Q: An alanine on a helix of YhbY, an RNA-binding protein involved in ribosome assembly, offers an antibody little but a methyl group and backbone atoms. How does this Fv approach it?
Target: MSLSQAQKKAFRSIGHHLDPVVTVSENGLSEGVIAELNRALSDHELVKVKLALPERDDRTAMLEELVAASGGELVQKIGKVALLYRHNPKGNPKLSNIKRFEEHHGRR
Starting Fv: VH: QVHLVQSGAEVKKPGASVKVSCKASGYTPTAYIIHWVRQAPGQRLEWMGWINTEVGNARYSQKFQDRVTITRDTSASTAYMELSSLRSEDTAVYYCALAKILDRRLYLEIWGQGTMVTVSS VL: DIVMTQSPDSLAVSLGERATINCKSSQNLLSRSFNKNRLAWYQQKPGQPPKLLFYWASTRASGVPDRFSGSGSGTDFTLTISSLQAEDVAVYYCHQNSFSKSTFGGGTKVEIK

Backbone model:
Amino acid sequence: MSLSQAQKKAFRSIGHHLDPVVTVSENGLSEGVIAELNRALSDHELVKVKLALPERDDRTAMLEELVAASGGELVQKIGKVALLYRHNPKGNPKLSNIKRFEEHHGRR
Amino acid sequence: QVHLVQSGAEVKKPGASVKVSCKASGYTPTAYIIHWVRQAPGQRLEWMGWINTEVGNARYSQKFQDRVTITRDTSASTAYMELSSLRSEDTAVYYCALAKILDRRLYLEIWGQGTMVTVSS
Amino acid sequence: DIVMTQSPDSLAVSLGERATINCKSSQNLLSRSFNKNRLAWYQQKPGQPPKLLFYWASTRASGVPDRFSGSGSGTDFTLTISSLQAEDVAVYYCHQNSFSKSTFGGGTKVEIK
């Protein structure tokens, strides 16, 4: 099920403070990069990736590859960084960037 | 080697649905994409959509998105394409084809044998 | 959507002669970061599924005879059969895949003159 606009807006706020977990360069999309991205999405649900490619069209194409390979949903793309989201109902809430943010707000 | 084996020919009436299977044999599926492409008699190849067999996300051609559903069963190493509300112009050979994710899915390396679907009154 | 236009629609060539098939894309298929064109060629013989000939426009797939060559960049691409053989009678398709959508050319039927 795809994210609502309200969910995307909330996730962009959380993602603003994240460091990239994966960088994709001119070496392309390797098995290691895919495995690392899938692990990060399973653990954290919301992750930031860096597209270290000089051309905008190439960054757009690589992002489509990453979405196809991971099943992550694009939340935001700004310049050379993008936010991807993949829900993991069986994940550890202590690792989730979404659930940790929600607990922080719920304790206010 | 991976081989794609499709289900047998189907004869359907207008308004019915058809579900074609595509089984990957030789190796267990890894992160790869199955595309569905059809070809009406004497016509060009026409892309319908794809599915990532590991995670289950799919993408559809705008022409077919209202009538096609692509699914998979990872335990059976099988992808499925279901086309609903069949019309006579849906008479075609339906192919599945495999693209490796690491090769950036720019080409369809392995093709199934094709499944003839005939839609007639 | 990217439009792929092939020419000619059909081509009759004498055995041993050169066959030339053209493909134009409505958009530039060159990935500058990777220096690769997102274009493939397929051969389809009667009653058979398509068979991959070239990917990245000019990279030969396994088992494709040396008489076949792929060339071009950007929006204009060419498949050449330097010396046509009887087994080369087929329809040839160019293909682009942008990962969100996939487009085939209209095909070029190659026959023996």
């Amino acid at each position: 099920m795809s994210l609502s606009q309200a969910q995307k807006k909330a996730f962009r706020s959380i993602g603003h403070h994240l460091d990239p977990v994966v960088t994709v360069s001119e070496n392309g999309l390797s098995e290691g990069v895919i495995a690392e991205l899938n692990r990060a999405l399973s653990d954290h649900e919301l992750v930031k990736v860096k597209l270290a490619l000089p051309e905008r069209d190439d960054r757009t194409a690589m992002l489509e590859e990453l979405v196809a390979a991971s099943g992550g949903e694009l939340v935001q793309k700004i310049g050379k960084v993008a936010l991807l989201y993949r829900h993991n109902p069986k994940g550890n809430p202590k690792l989730s960037n979404i659930k940790r943010f929600e607990e922080h707000h719920g304790r206010r | 080697q991976v081989h794609l084996v499709q289900s047998g020919a189907e004869v359907k009436k207008p308004g019915a649905s058809v579900k074609v299977s595509c089984k990957a044999s030789g190796y267990t599926p890894t992160a790869y994409i199955i595309h569905w492409v059809r070809q009406a008699p004497g016509q060009r190849l026409e892309w319908m959509g794809w599915i990532n067999t590991e995670v289950g996300n799919a993408r559809y051609s705008q022409k077919f998105q209202d009538r096609v559903t692509i699914t998979r069963d990872t335990s059976a190493s099988t992808a499925y394409m279901e086309l609903s509300s069949l019309r006579s112009e849906d008479t075609a050979v339906y192919y599945c084809a495999l693209a490796k994710i690491l090769d950036r899915r720019l080409y369809l390396e392995i093709w199934g044998q094709g499944t003839m679907v005939t839609v007639s009154s | 959507d990217i439009v792929m236009t092939q020419s000619p629609d059909s081509l009759a060539v004498s055995l041993g002669e050169r066959a030339t098939i053209n493909c134009k894309s409505s958009q530039n298929l060159l990935s500058r970061s990777f220096n690769k064109n997102r274009l493939a060629w397929y051969q389809q013989k009667p009653g058979q599924p398509p068979k991959l000939l070239f990917y990245w426009a000019s990279t030969r797939a396994s088992g494709v005879p040396d008489r076949f060559s792929g060339s071009g960049s950007g929006t204009d691409f060419t498949l050449t059969i330097s010396s046509l053989q009887a087994e080369d009678v087929a329809v040839y398709y160019c293909h682009q895949n942008s990962f969100s959508k996939s487009t085939f050319g209209g095909g070029t039927k190659v026959e023996i003159k």

A: Every structure and outcome here is computed, with binding judged from modelled interfaces and never measured. Numbering runs sequentially along each chain, with HC and LC marking the antibody's heavy and light chains.

That alanine is target A68. HC W50 lies against it, while HC N52 and HC N57 hydrogen-bond to its backbone. Earlier in the same helix, the LC meets the acidic target residues D58 and E65.

Q: What does HC N57→K do?

A: Predicted binding is much weaker. In CDR-H2, the asparagine hydrogen-bonds to the backbone of target V67 and A68 and rests against G71, where the helix ends. The lysine design has no reliable pose, so its contacts are unknown. A short amide probably suits these backbone groups better than a long, flexible amine.

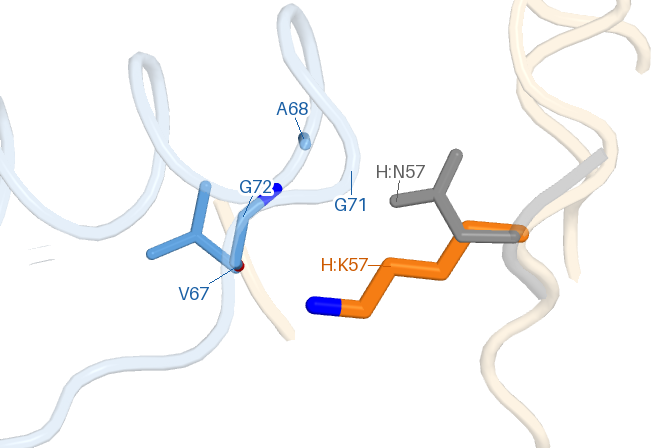
HC N57→K is shown near target V67, A68 and G71, with the old side chain gray, the new one orange and target residues blue. In every panel, a dashed line is a polar contact in that particular model; the text goes by what most predictions agree on, which may be fewer bonds.

Q: And LC F34→H?

A: It is expected to reduce affinity sharply. This CDR-L1 phenylalanine nestles among target loop residues E26, G28 and L53 and the helix residue M62. Histidine gives no trustworthy placement, and I infer that its smaller, more polar ring is a poor partner for the leucine and methionine.

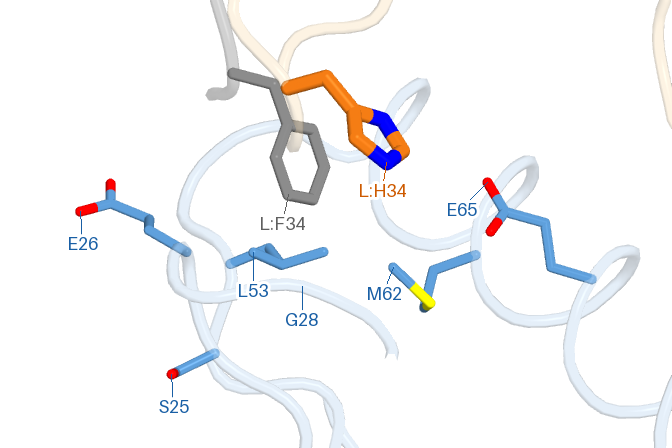
LC F34→H is shown among target E26, G28, L53 and M62.

Q: How does LC R32→K fare?

A: It is predicted to be beneficial, and becomes the best design so far. Both residues, in CDR-L1, lie against target E55 and carry a positive charge that suits this acidic patch. The backbone hydrogen bond to target D58 drops out, while HC I101 gains a contact with target L29. These shifts do not clearly explain the gain.

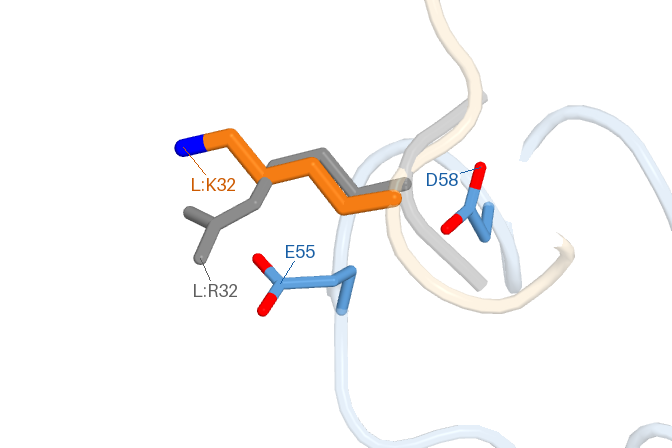
LC R32→K is shown beside target E55 and D58.

Q: With LC K32 in place, what about LC F99→N?

A: Predicted binding is weaker. The CDR-L3 phenylalanine covers target E65 and A68, whereas asparagine touches only E64, and HC I101 loses target L29. A small polar residue seems unable to cover the same stretch of helix, so the phenylalanine stays.

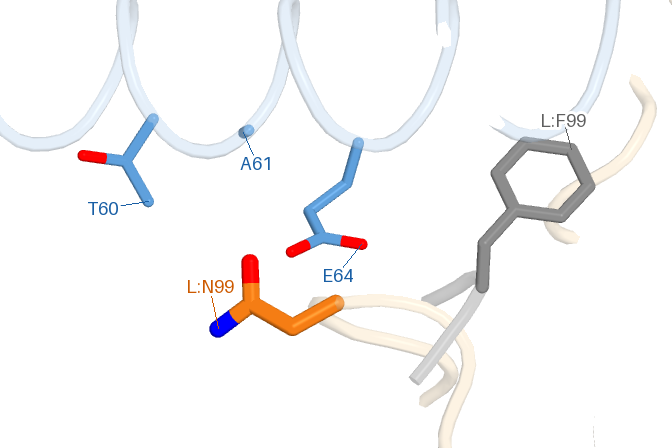
LC F99→N is shown near target T60, A61 and E64.

Q: What happens with HC N57→D?

A: The mutation is predicted to be strongly deleterious, and no dependable pose emerges. Aspartate is about the size of asparagine but cannot donate a side-chain hydrogen bond. Its negative charge would also face the carbonyl oxygens at the end of the target helix, a likely mismatch.

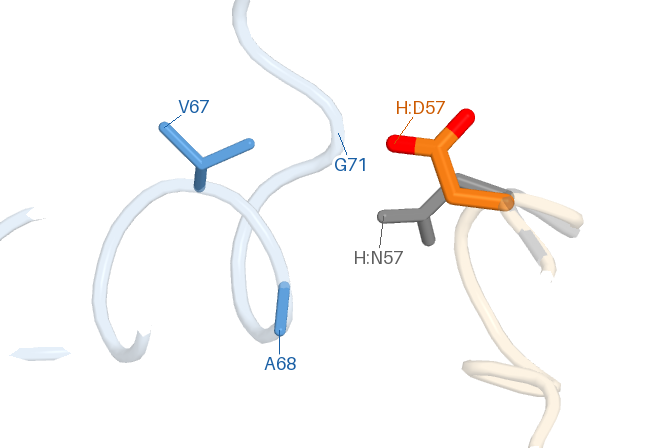
HC N57→D is shown near target V67, A68 and G71.

Q: What about HC R104→Y?

A: It is predicted to be neutral and is not kept. In the best design so far, this CDR-H3 arginine touches target M62 and forms a salt bridge with E65. Tyrosine lies against E65 and A68 instead, and HC I101 loses target L29. Either the new packing compensates or the salt bridge contributes little.

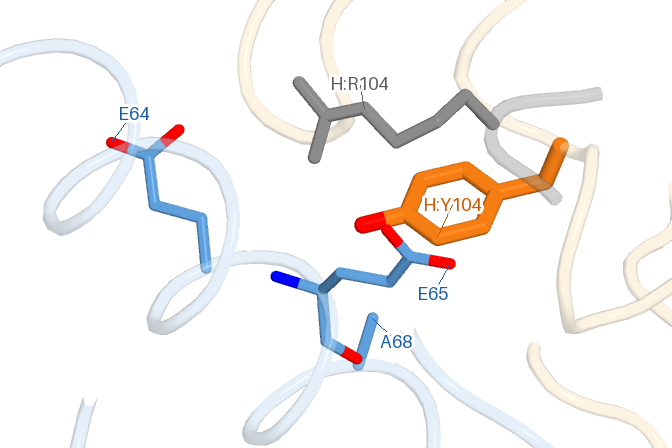
HC R104→Y is shown beside target E64, E65 and A68.

Q: And LC R38→P?

A: Expected affinity is about the same, so the arginine stays. It reaches from CDR-L1 to form a salt bridge with target E65, while proline makes no lasting contact. With HC R104 also pairing with that glutamate, one bridge may be dispensable.

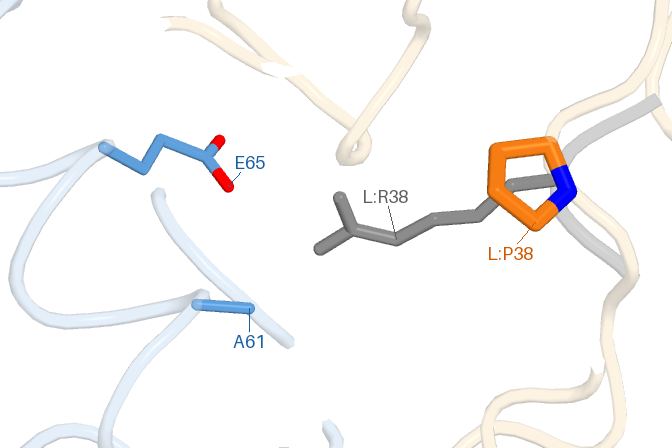
LC R38→P is shown near target A61 and E65.

Q: What if HC N57→K and HC R104→G come together?

A: Predicted binding is far weaker, and the Fv cannot be placed with confidence. The pair removes both the amide that bonds to the backbone of target V67 and A68 and an arginine that pairs with E65. The lysine alone already causes a large predicted loss, so this says little about the glycine.

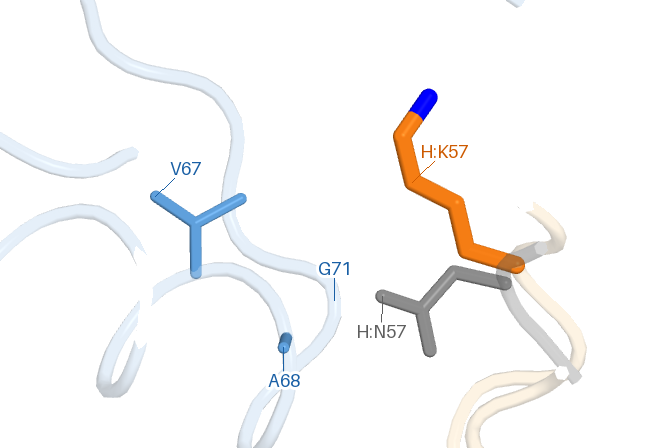
HC N57→K is shown near target V67, A68 and G71.

Q: How does HC D103→S turn out?

A: Predicted binding is essentially unchanged, and the mutation is left behind. This CDR-H3 aspartate shares a backbone-to-backbone hydrogen bond with target L29. Serine has no persistent contact, and HC I101 also lets go of L29. Those links to the target loop appear to matter little.

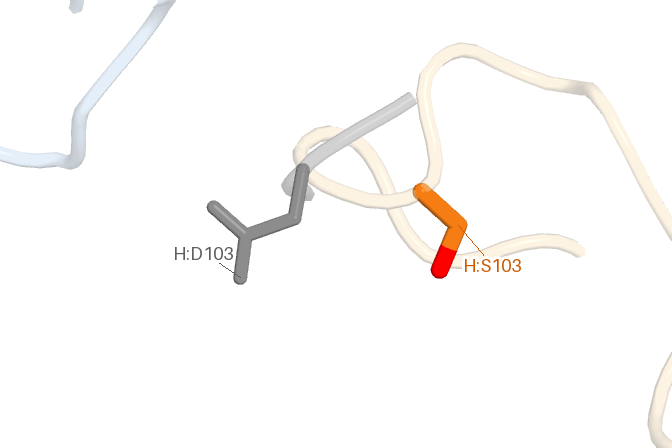
HC D103→S is shown with no target residue close enough to draw.

Q: What about HC R104→G with LC F99→M?

A: Together they are expected to enhance affinity, giving a new best design so far. Glycine gives up the salt bridge and only grazes target E65, which HC I101 now contacts. Methionine keeps the phenylalanine's contacts with target E65 and A68 and adds E64. Its flexible, nonpolar chain may follow the helix more closely, and glycine may make room, but neither mutation can be credited alone.

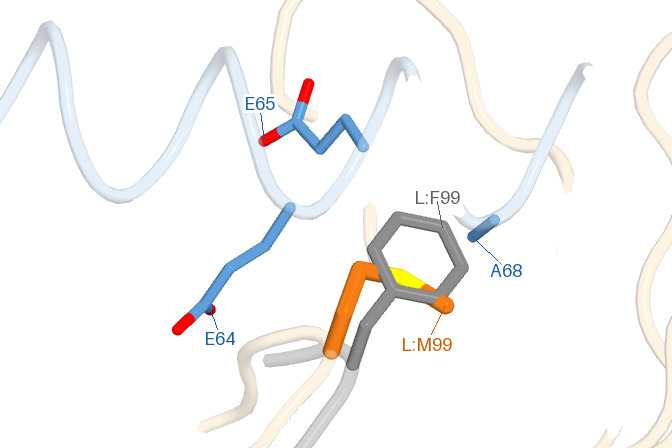
LC F99→M is shown against target E64, E65 and A68.

Q: On that background, what does HC N57→K do?

A: It is expected to reduce affinity, so the asparagine remains. This time a pose is available: lysine still touches target G71 but loses the hydrogen bonds to the V67 and A68 backbone. That supports the idea that those bonds are what asparagine contributes.

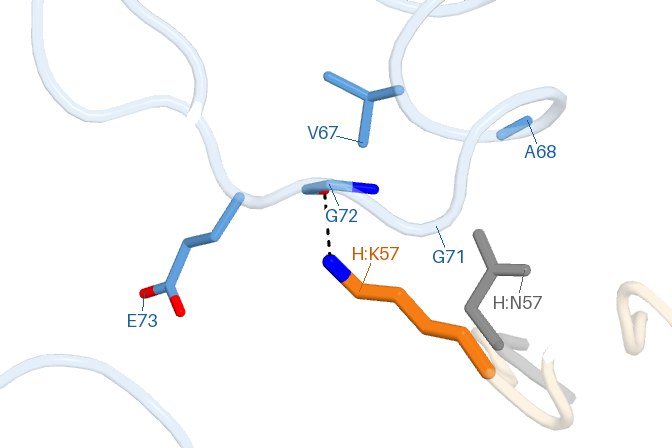
HC N57→K is shown near target V67, A68, G71 and G72.

Q: And HC Y107→W with LC M99→F?

A: The pair is predicted to be deleterious and is dropped. Neither aromatic residue at HC 107, in CDR-H3, holds a steady target contact, and phenylalanine touches the same target E64, E65 and A68 as methionine. The losses lie elsewhere: HC I101 leaves target E65, LC R38 loses its salt bridge to it, and HC D103 loses its backbone bond to target L29. The bulkier rings may shift neighboring loops, though their effects cannot be separated.

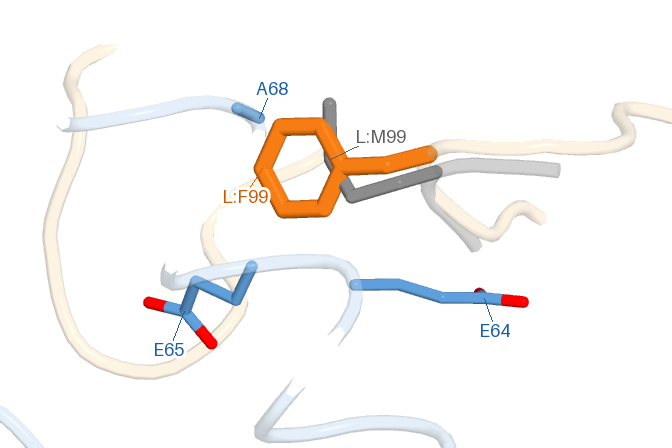
LC M99→F is shown against target E64, E65 and A68.

Q: What comes of HC V55→Y?

A: Predicted binding is stronger, making this the best design so far. The CDR-H2 valine touches only target S70. Tyrosine keeps that contact, extends to R86 and to N38 on another helix, and hydrogen-bonds to N38. A long ring with a polar tip seems well suited to this polar edge of the site.

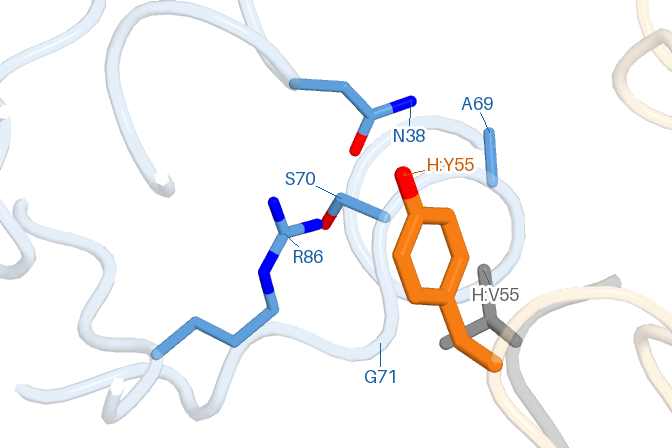
HC V55→Y is shown among target N38, S70 and R86.

Q: What about HC Y55→S with HC I101→M?

A: A large drop in affinity is expected, with no credible pose. Serine is probably too short to span target N38, S70 and R86 as tyrosine does. Methionine replaces a branched CDR-H3 side chain that by now sits against target A68 and A69. Either change could be responsible, and neither is kept.

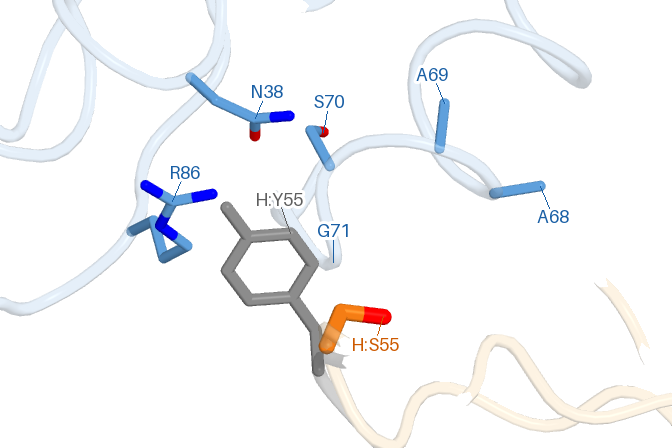
HC Y55→S is shown near target N38, S70 and R86.

Q: With HC Y55 present, how does HC N57→K fare?

A: Predicted binding is weaker. Lysine stays against target G71 and finds a hydrogen bond to the G72 backbone, but gives up those to V67 and A68. HC Y55 also loses its bond to target N38. The single new bond apparently does not repay these losses.

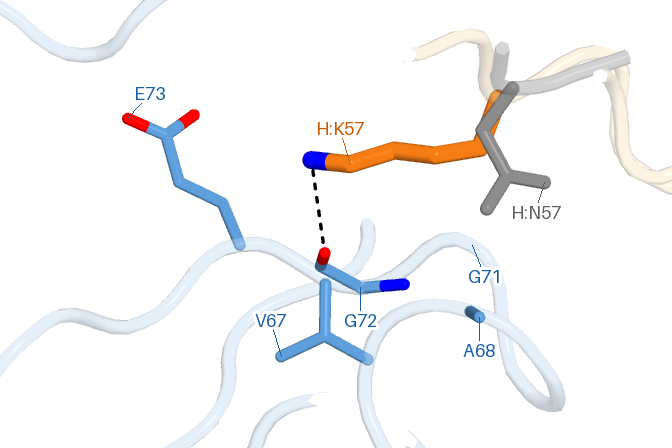
HC N57→K is shown near target V67, A68, G71 and G72.

Q: Which design is best overall?

A: The one carrying HC V55→Y, HC R104→G, LC R32→K and LC F99→M. Its modelled interface is confident, and its predicted binding is far stronger than the starting design's.
Final Fv: VH: QVHLVQSGAEVKKPGASVKVSCKASGYTPTAYIIHWVRQAPGQRLEWMGWINTEYGNARYSQKFQDRVTITRDTSASTAYMELSSLRSEDTAVYYCALAKILDGRLYLEIWGQGTMVTVSS VL: DIVMTQSPDSLAVSLGERATINCKSSQNLLSKSFNKNRLAWYQQKPGQPPKLLFYWASTRASGVPDRFSGSGSGTDFTLTISSLQAEDVAVYYCHQNSMSKSTFGGGTKVEIK

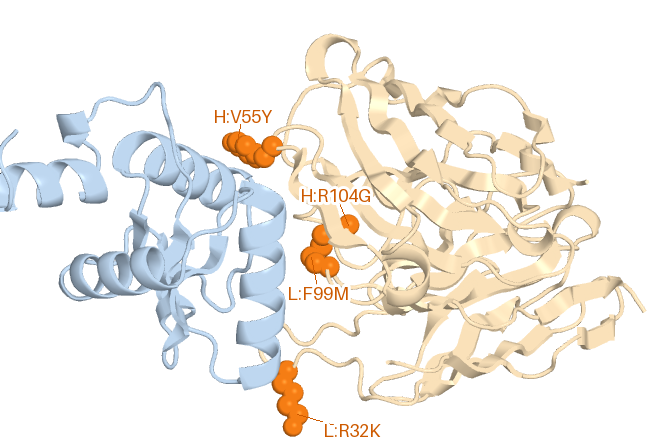
The final complex is shown with the target pale blue, the Fv pale orange and the mutated side chains as orange spheres.

Q: What does this target want from a binder?

A: The predictions favor a close fit along the target helix from D58 to S70. At its far end, they favor asparagine at HC 57 for backbone hydrogen bonds, and tyrosine at HC 55 to reach target N38 and R86. HC W50, N52 and I101 surround target A68 and A69, and HC L102 covers target L29 to I34, though none of these is tested alone.

In the LC, they favor phenylalanine at 34 against target L53 and M62, lysine over arginine at 32, and a sizeable nonpolar residue at 99, with methionine doing best alongside HC G104. LC S31 and S33, also untested, hydrogen-bond to target D58.

Individual salt bridges to target E65 appear replaceable, and in the final model HC R105 and LC R38 both pair with it. The changes to avoid, by these predictions, are either charge at HC 57, histidine at LC 34, asparagine at LC 99, and the pairings HC S55 with HC M101 and HC W107 with LC F99.